A histidine on one of the target's helices sat in the middle of the site, with a nonpolar patch beside it and arginine-rich loops nearby. The target was a DNA recombinase from Acetobacteraceae, and the binder was a 63-residue minibinder with three helices. Every structure and binding outcome described here came from prediction, and none was measured.

Target sequence: MAPAMDAKTSRISDDDRLLNMWLHNRSGNTARAYRADVGSFRQWADKPLADVVLDDLQGWFDCLKGSDATRRRKLASIKSALAFGVRVGFLDVDVGAALRLKRGRDRLSERILTEEDVRRIIDMEECPRKRVALRVLYFMGLRISEMCALTWRDMTRRQQGGVASVFGKGNKTRHVLVPAKLWKELVAVRADNWRPETPIVPGHDGSPLHLRAAHRLVKRAAKRAGLPDASAHWFRHAHASHALDNGAPAHVVQQTLGHSDLKTTTRYAHVREGDGGANYLKD

Starting binder sequence: DDDDDDDRMKDLVMFIARDFLDEYGEDNPDDAREFRRFVRRAFDRGDLDELQDFALFFMDLMR

Predicted starting complex, target first:
């Protein structure tokens, strides 16, 4: 690799290369929005990123319009790009690291459904099959693709509720608790002539629920409840947030969500049978 | 007085990051490895502002 692309003399075209590396040329509406945010800052500052100083960031941030969440997201994009630039040698100094905002509102909590939000989204869904889908996403913490793929073969009844064997990312299976109330609701929407391969969350007429239809189900329910930005991942994140707030150990939530742990020794992270994030959610 | 809240925030950020990076990493394994390293460094430094910035960035990409 060429030595740091001579970051001290960076040109505008070098900044474009940094942004491409930072986002790895991956397209997508959100990646394009973050690229536009950094682009907006670059136009405002009208200088190479290598020449940006703290006053540039402060001045730009002070001039931003919109909600606190929008303004902070834009600042986070710039700080992330600058930190990345230092890490890979394009920049000498991370001027973004010095910019501290007054400690105030928990910015992340504005993007997490509250328990009331989840309850409202679920309660306003009048179709029992669609309502069960929303409850599965929240109470089991599943990815939407995992929900769509679960069949009754994967389900094991217990004295109260049950357990689902969920095949997730990285070709790994995990066991996820199914609370007793949710189990009853799943059975209530299950066809009388069900078979082991029958989906636990069926589409119209008992057919499998396609992934695109499942996403649409979530967006419509969220929009109806006045939360049009919410998507399926917001339910998993709400599960994690609410379980942690209610005393769940982090490793219990991690196991429920199916996240790989980068540590190979998990002596303190062993999850007891019968424990899971659902035990820490209010229903 | 906020120490327990800070710990829960760090845990929540790590869950969001892993949620994104597990999916992103299936198609972009080298980039996901690099992002995991950046997030872990911020976690090790205890930089709550940077961690929140990563979480919000990842959530926007998952939309």
């Amino acid at each position: 690799m060429a030595p740091a692309m001579d970051a001290k003399t960076s040109r505008i075209s070098d900044d474009d290369r940094l942004l491409n590396m930072w986002l790895h040329n991956r397209s997508g509406n959100t990646a394009r929005a973050y690229r536009a945010d950094v682009g907006s800052f670059r136009q405002w500052a009208d200088k190479p990123l290598a020449d940006v100083v703290l006053d540039d960031l402060q001045g730009w941030f002070d001039c931003l319009k919109g909600s606190d969440a929008t303004r902070r997201r834009k600042l986070a994009s710039i700080k992330s790009a600058l930190a990345f630039g230092v890490r890979v040698g394009f920049l000498d100094v991370d001027v973004g690291a010095a910019l501290r905002l007054k400690r105030g509102r928990d910015r992340l909590s504005e993007r997490i459904l509250t328990e009331e939000d989840v309850r409202r989204i679920i309660d306003m869904e009048e179709c029992p099959r669609k309502r069960v889908a929303l409850r599965v996403l929240y109470f089991m913490g599943l990815r939407i693709s995992e929900m769509c793929a679960l069949t009754w073969r994967d389900m094991t009844r217990r004295q109260q509720g049950g357990v689902a064997s969920v095949f997730g990312k990285g070709n790994k299976t995990r066991h996820v608790l199914v609370p007793a109330k949710l189990w009853k609701e799943l059975v209530a929407v299950r066809a009388d002539n069900w078979r082991p391969e029958t989906p636990i969350v069926p589409g119209h007429d008992g057919s499998p629920l396609h992934l695109r239809a499942a996403h649409r189900l979530v967006k419509r329910a969220a929009k109806r409840a006045g939360l049009p930005d919410a998507s399926a991942h917001w339910f998993r994140h709400a599960h994690a947030s609410h379980a942690l707030d209610n005393g769940a150990p982090a490793h219990v939530v991690q196991q429920t969500l199916g996240h790989s742990d980068l540590k190979t020794t998990t002596r303190y992270a062993h999850v007891r049978e019968g424990d899971g994030g659902a035990n820490y959610l209010k229903d | 007085d906020d120490d327990d809240d800070d710990d829960r925030m760090k845990d929540l950020v790590m869950f969001i990051a892993r949620d994104f990076l597990d999916e992103y990493g299936e198609d972009n394994p080298d980039d996901a490895r690099e992002f995991r390293r950046f997030v872990r460094r911020a976690f090790d430094r205890g930089d709550l502002d940077e961690l929140q910035d990563f979480a919000l960035f990842f959530m926007d990409l998952m939309r």

In the starting model, binder helix 1 laid Leu12 and Phe15 against the nonpolar patch around target Leu244, while its Asp19 hydrogen-bonded to that histidine, His237. Helix 3 ran past target Arg107, Leu108 and Arg111. Each mutant was compared with the baseline, the best design up to that point.

The R18M mutant had higher predicted affinity than the starting design. In helix 1, Arg18 had rested against target His259, and methionine kept that contact while also reaching Leu262. A flexible, uncharged side chain probably suited this partly nonpolar loop, although contacts elsewhere changed too. Met18 was carried forward.

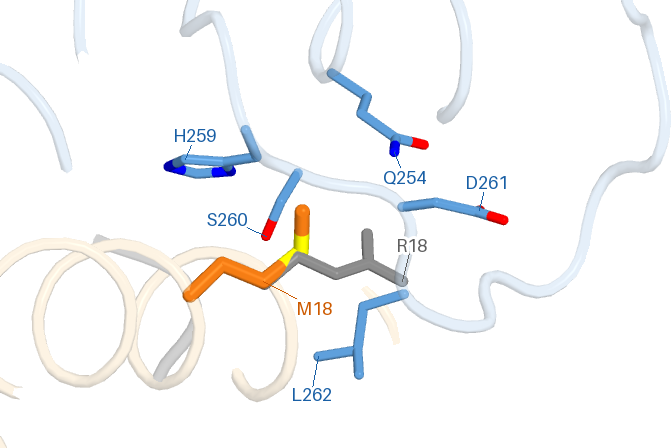
R18M near target His259 and Leu262, with the old side chain in gray, the new one in orange and target residues in blue. The close-ups each come from a single predicted structure, whose polar contacts are dashed; the text follows the consensus of the predictions, so the two can differ.

D7L, D11T, Q52N and D60W together lowered predicted affinity. In helix 1, Leu7 lost the aspartate's contact with target Thr265, and Thr11 gave up hydrogen bonds to the same residue, touching Leu244 instead. In helix 3, Gln52 had bonded to the backbone of target Arg105, Arg107 and Leu108, but the shorter asparagine reached only Leu108. Trp60 lost the salt bridge to target Arg111. The pose shifted, and no single loss could be blamed.

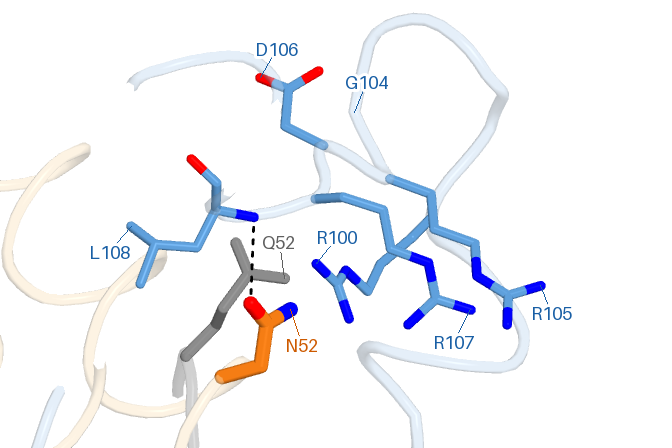
Q52N beside target Arg105, Arg107 and Leu108.

With V13A, predicted affinity was about the same. Valine and alanine at this helix 1 position both only grazed target Leu108, so the larger side chain apparently added little. The baseline kept its valine.

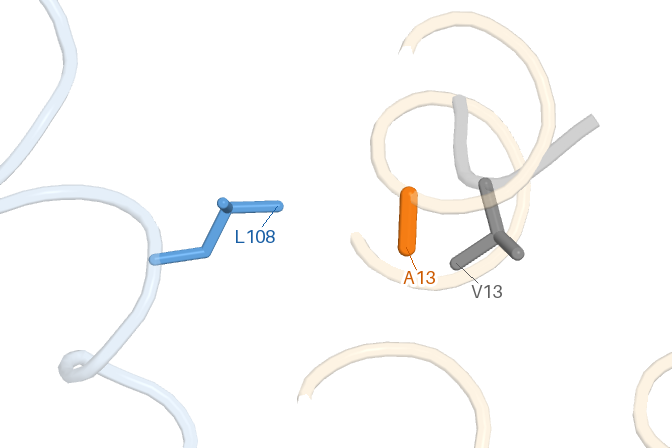
V13A next to target Leu108.

For F43Q, predicted affinity fell. Phe43 in helix 2 had lain across target Lys263, Thr264 and Thr265, whereas glutamine only brushed Lys263. The broad ring probably covered this loop in a way that a slimmer, polar side chain could not. The edit was dropped.

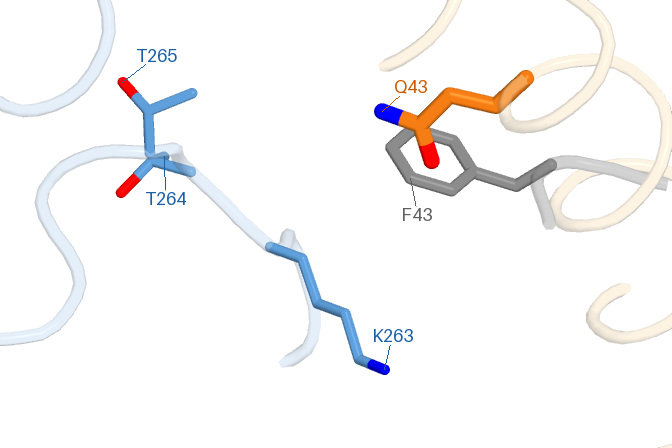
F43Q beside target Lys263, Thr264 and Thr265.

Pairing V13A with F38A raised predicted affinity. Ala13 again skimmed target Leu108, while in helix 2, Ala38 lost the contact that phenylalanine had made with target Val88. Since V13A alone had been neutral, F38A was the likelier cause, by itself or in combination, but the contacts did not explain the gain. Both alanines entered the baseline.

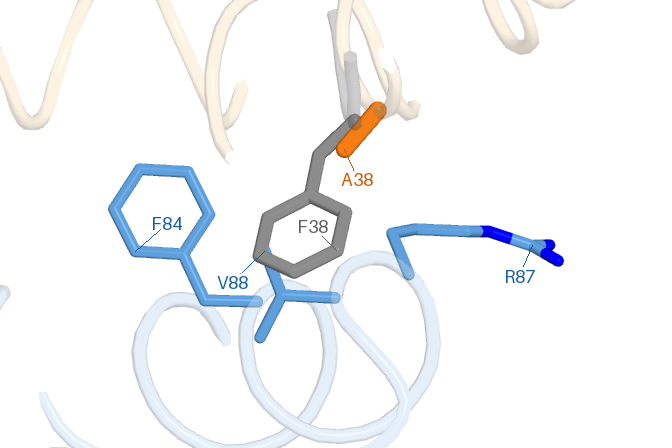
F38A near target Phe84, Arg87 and Val88.

L61A and M62E, at the end of helix 3, gave lower predicted affinity. Leu61 had lightly touched target Thr30 and Tyr34, and in the shifted pose alanine just reached Arg73. Met62 had leaned on target His233, while glutamate found no lasting partner. Losing nonpolar bulk may have loosened this end of the helix, and neither edit was kept.

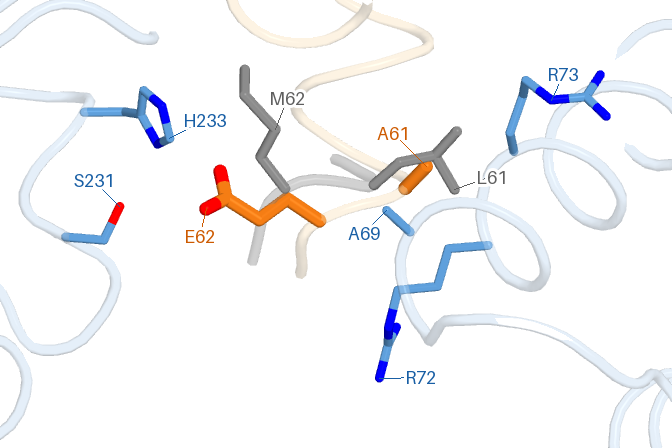
L61A and M62E near target Arg73 and His233, with the old binder laid onto the new pose.

The mutant carrying D27Q and D60L had far lower predicted affinity. Position 27, at the end of helix 1, stayed in faint contact with target Asn25. The clearer change was in helix 3, where leucine could not replace the salt bridge from Asp60 to target Arg111. That lost charge pair was the likelier cause, though the edits were not separated.

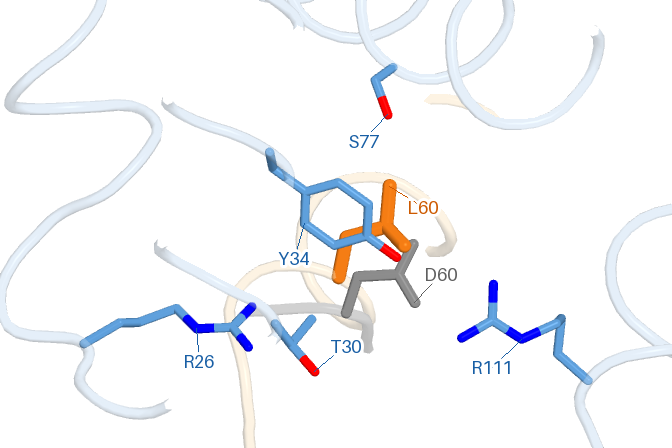
D60L with target Arg111, Tyr34 and Ser77.

With M18P and N28S, predicted affinity was far lower, and the binder could not be placed on the target with any confidence. Met18 had contacted target His259, while Asn28, in a binder loop, had only brushed target His24 and Asn25. Proline lacks the backbone NH that a helix needs and may have disrupted helix 1, but there were no reliable new contacts to check this against.

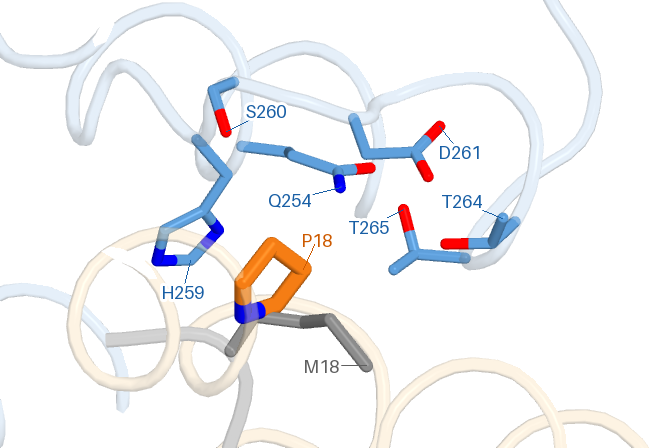
M18P near target Gln254 and His259, with the mutant laid onto the earlier design's pose.

F20L, D27E, E50R and L56E together produced higher predicted affinity. In helix 1, Phe20 had made no lasting contact, whereas leucine settled against target His233 and His237. In helix 3, Leu56 had lain against target Arg107, Leu108 and Arg111. Glutamate gave up Leu108 but formed salt bridges with both arginines, a plausible match for such a basic surface. Glu27 only skimmed target Asn25 and Ser27, and position 50 stayed out of contact.

The pose also shifted, bringing binder Asp6 into a salt bridge with target Arg105. Leu20 and Glu56 offered the clearest explanations, but neither was tested alone. All four edits were carried forward.

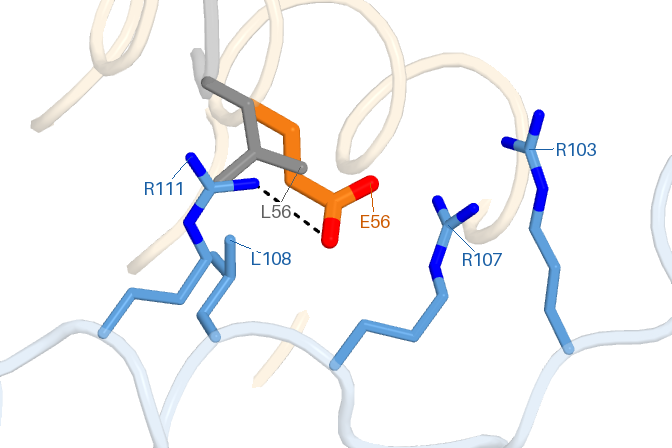
L56E among target Arg103, Arg107, Leu108 and Arg111.

D5R and R63A left predicted affinity essentially unchanged. Position 5, early in helix 1, had no regular target partner with either charge. The terminal Arg63 had only grazed target Asp229 and Trp234, so losing those contacts seemed to cost little. The baseline stayed as it was.

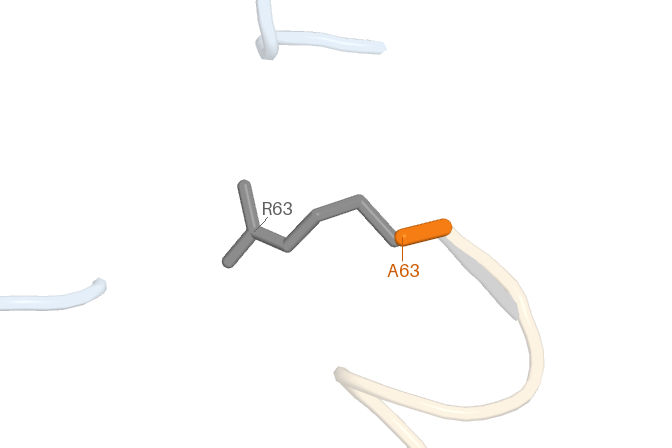
R63A, with the old binder laid onto the new pose and no target residue close enough to draw.

For D11S with L12I, both in helix 1, predicted affinity went down. Serine lost the hydrogen bonds from Asp11 to the side chain and backbone of target Thr265. Leu12 had nestled among target Leu108, Ile112, Ala240, Ser241 and Leu244, but isoleucine, which branches closer to the backbone, kept only Ser241 and Leu244. Binder Phe43 also came away from target Lys263 and Thr264. Either edit could have been responsible, and both were dropped.

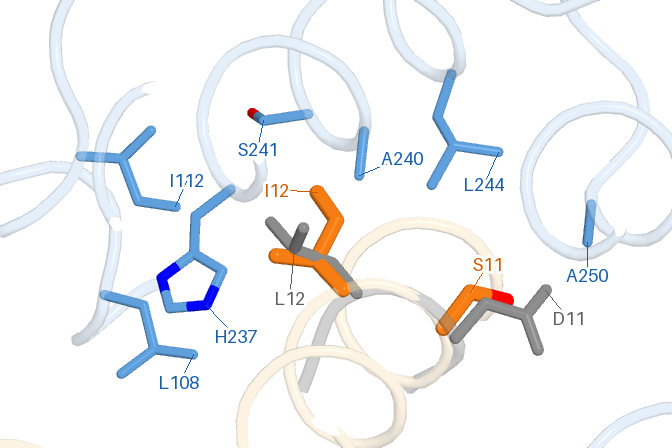
L12I and D11S near target Leu108, Ile112, Ser241, Leu244 and Ala250.

The Y24H and F57H mutant came out lower in predicted affinity. In helix 1, His24 lost the tyrosine's hydrogen bond to target Arg26. In helix 3, Phe57 had only brushed target Tyr34 and Ser80, while histidine lay against Tyr34 and hydrogen-bonded to it. The new bond apparently did not make up for what the larger rings had provided, so both original residues stayed.

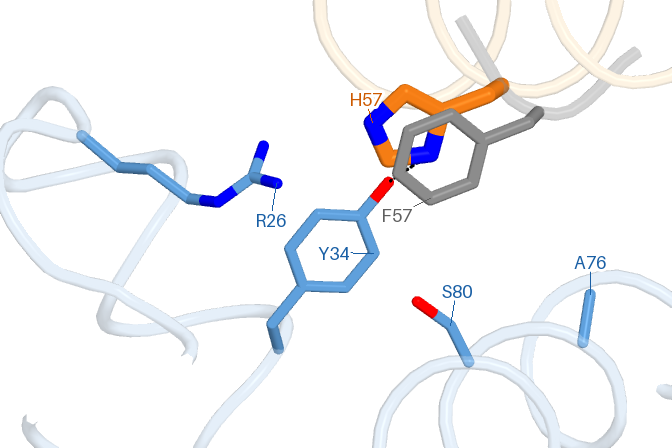
F57H near target Tyr34, Ala76 and Ser80.

M14T combined with D60W sent predicted affinity far lower. In helix 1, Thr14 made firmer contact with target Leu262 than methionine had, though threonine is a poorer helix former. Trp60 still touched target Arg73 but lost the salt bridge to Arg111, and binder Asp7, Met9 and Asp11 also lost contacts. The result again suggested a need for negative charge at position 60, without isolating it.

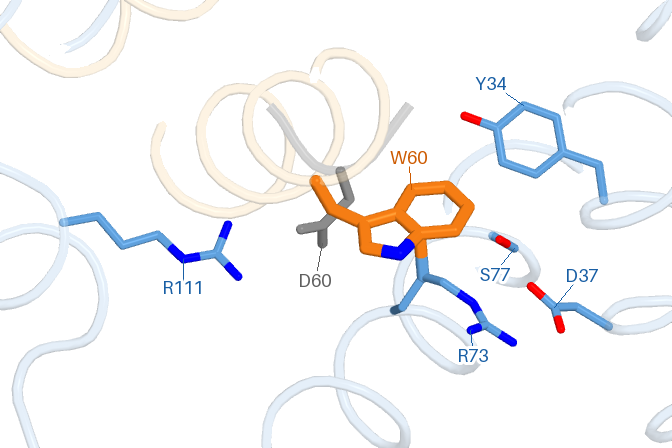
D60W near target Tyr34, Arg73 and Arg111.

After D11N, L20Q, N28H and D60N, predicted affinity was far below the baseline's. Asn11 stayed against target Ala250 but lost the hydrogen bonds to Thr265. Gln20 kept target His237 and let go of His233, while His28 lost faint contacts with target Asn25 and Arg26. Asn60 made a hydrogen bond to target Arg111 in place of the salt bridge. Asparagine is close to aspartate in size, which hinted that charge mattered at positions 11 and 60, although the other edits may have contributed.

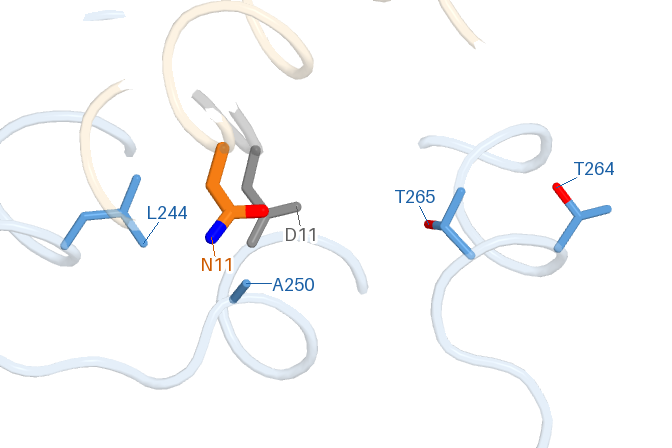
D11N beside target Ala250, Thr264 and Thr265.

I16V made no appreciable difference to predicted affinity. Ile16 in helix 1 had touched target Ile112 and His237, and the shorter valine kept only His237. The contact with Ile112 therefore seemed dispensable, but with nothing gained, isoleucine stayed.

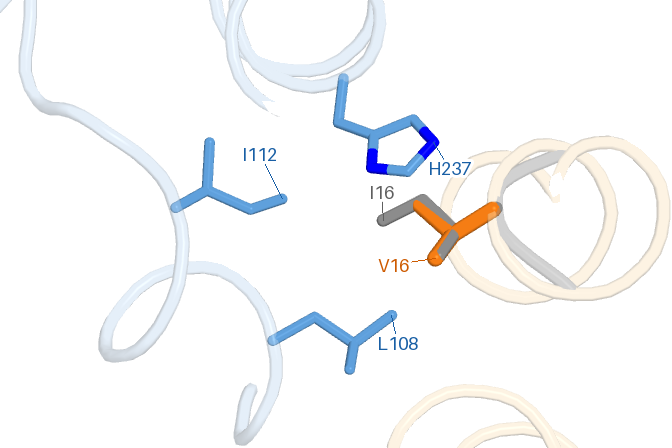
I16V with target Leu108, Ile112 and His237.

With D44E, predicted affinity held roughly level. Asp44 in helix 2 had formed a salt bridge with target Lys263, and the longer glutamate found no stable partner. That bridge probably contributed little, as is common for charge pairs exposed to water. The edit was not adopted.

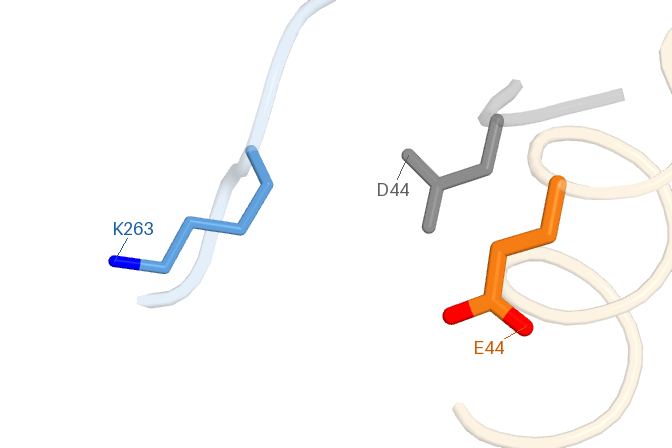
D44E beside target Lys263.

The best design overall carried V13A, R18M, F20L, D27E, F38A, E50R and L56E. Its predicted affinity was far higher than that of the starting design, and its interface was modelled with confidence.

Final binder sequence: DDDDDDDRMKDLAMFIAMDLLDEYGEENPDDAREFRRAVRRAFDRGDLDRLQDFAEFFMDLMR

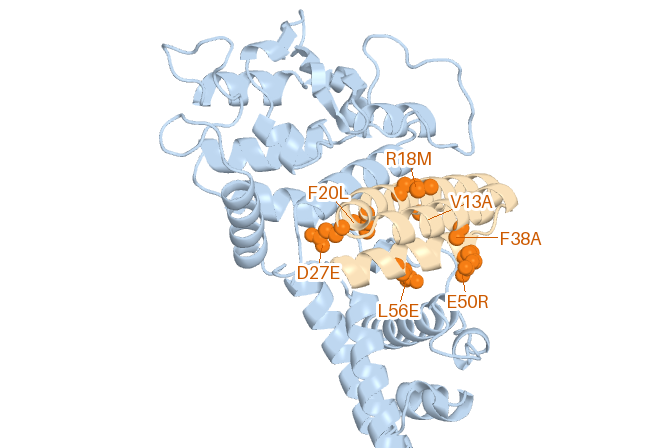
The final complex, with the target in pale blue, the binder in pale orange and side chains that differ from the start as orange spheres.

The predictions favored a binder with nonpolar side chains along helix 1 and acids facing the target's basic residues. Binder Leu12 and Phe15 covered the patch around target Leu244, Met18 reached Leu262, and Leu20 and a branched side chain at 16 met His237. From helix 2, the ring of Phe43 covered target Lys263 to Thr265, while a small residue was enough at 38. Among the polar positions, the favored designs had Asp11 bonded to target Thr265, Gln52 reaching the backbone of the Arg107 loop, Glu56 paired with Arg107 and Arg111, and Asp60 paired with Arg111. Binder Asp19 joined target Arg236 and the surrounding histidines, although neither it nor Phe15 was ever varied.

The predictions argued against glutamine at 43, proline within helix 1 and uncharged replacements for Asp11 or Asp60. They also leaned against reshaping Leu12, shrinking the rings at 24 and 57, and removing nonpolar bulk at 61 and 62. Apart from F43Q, these cautions came from mutants with several edits, so they were less certain for any one position.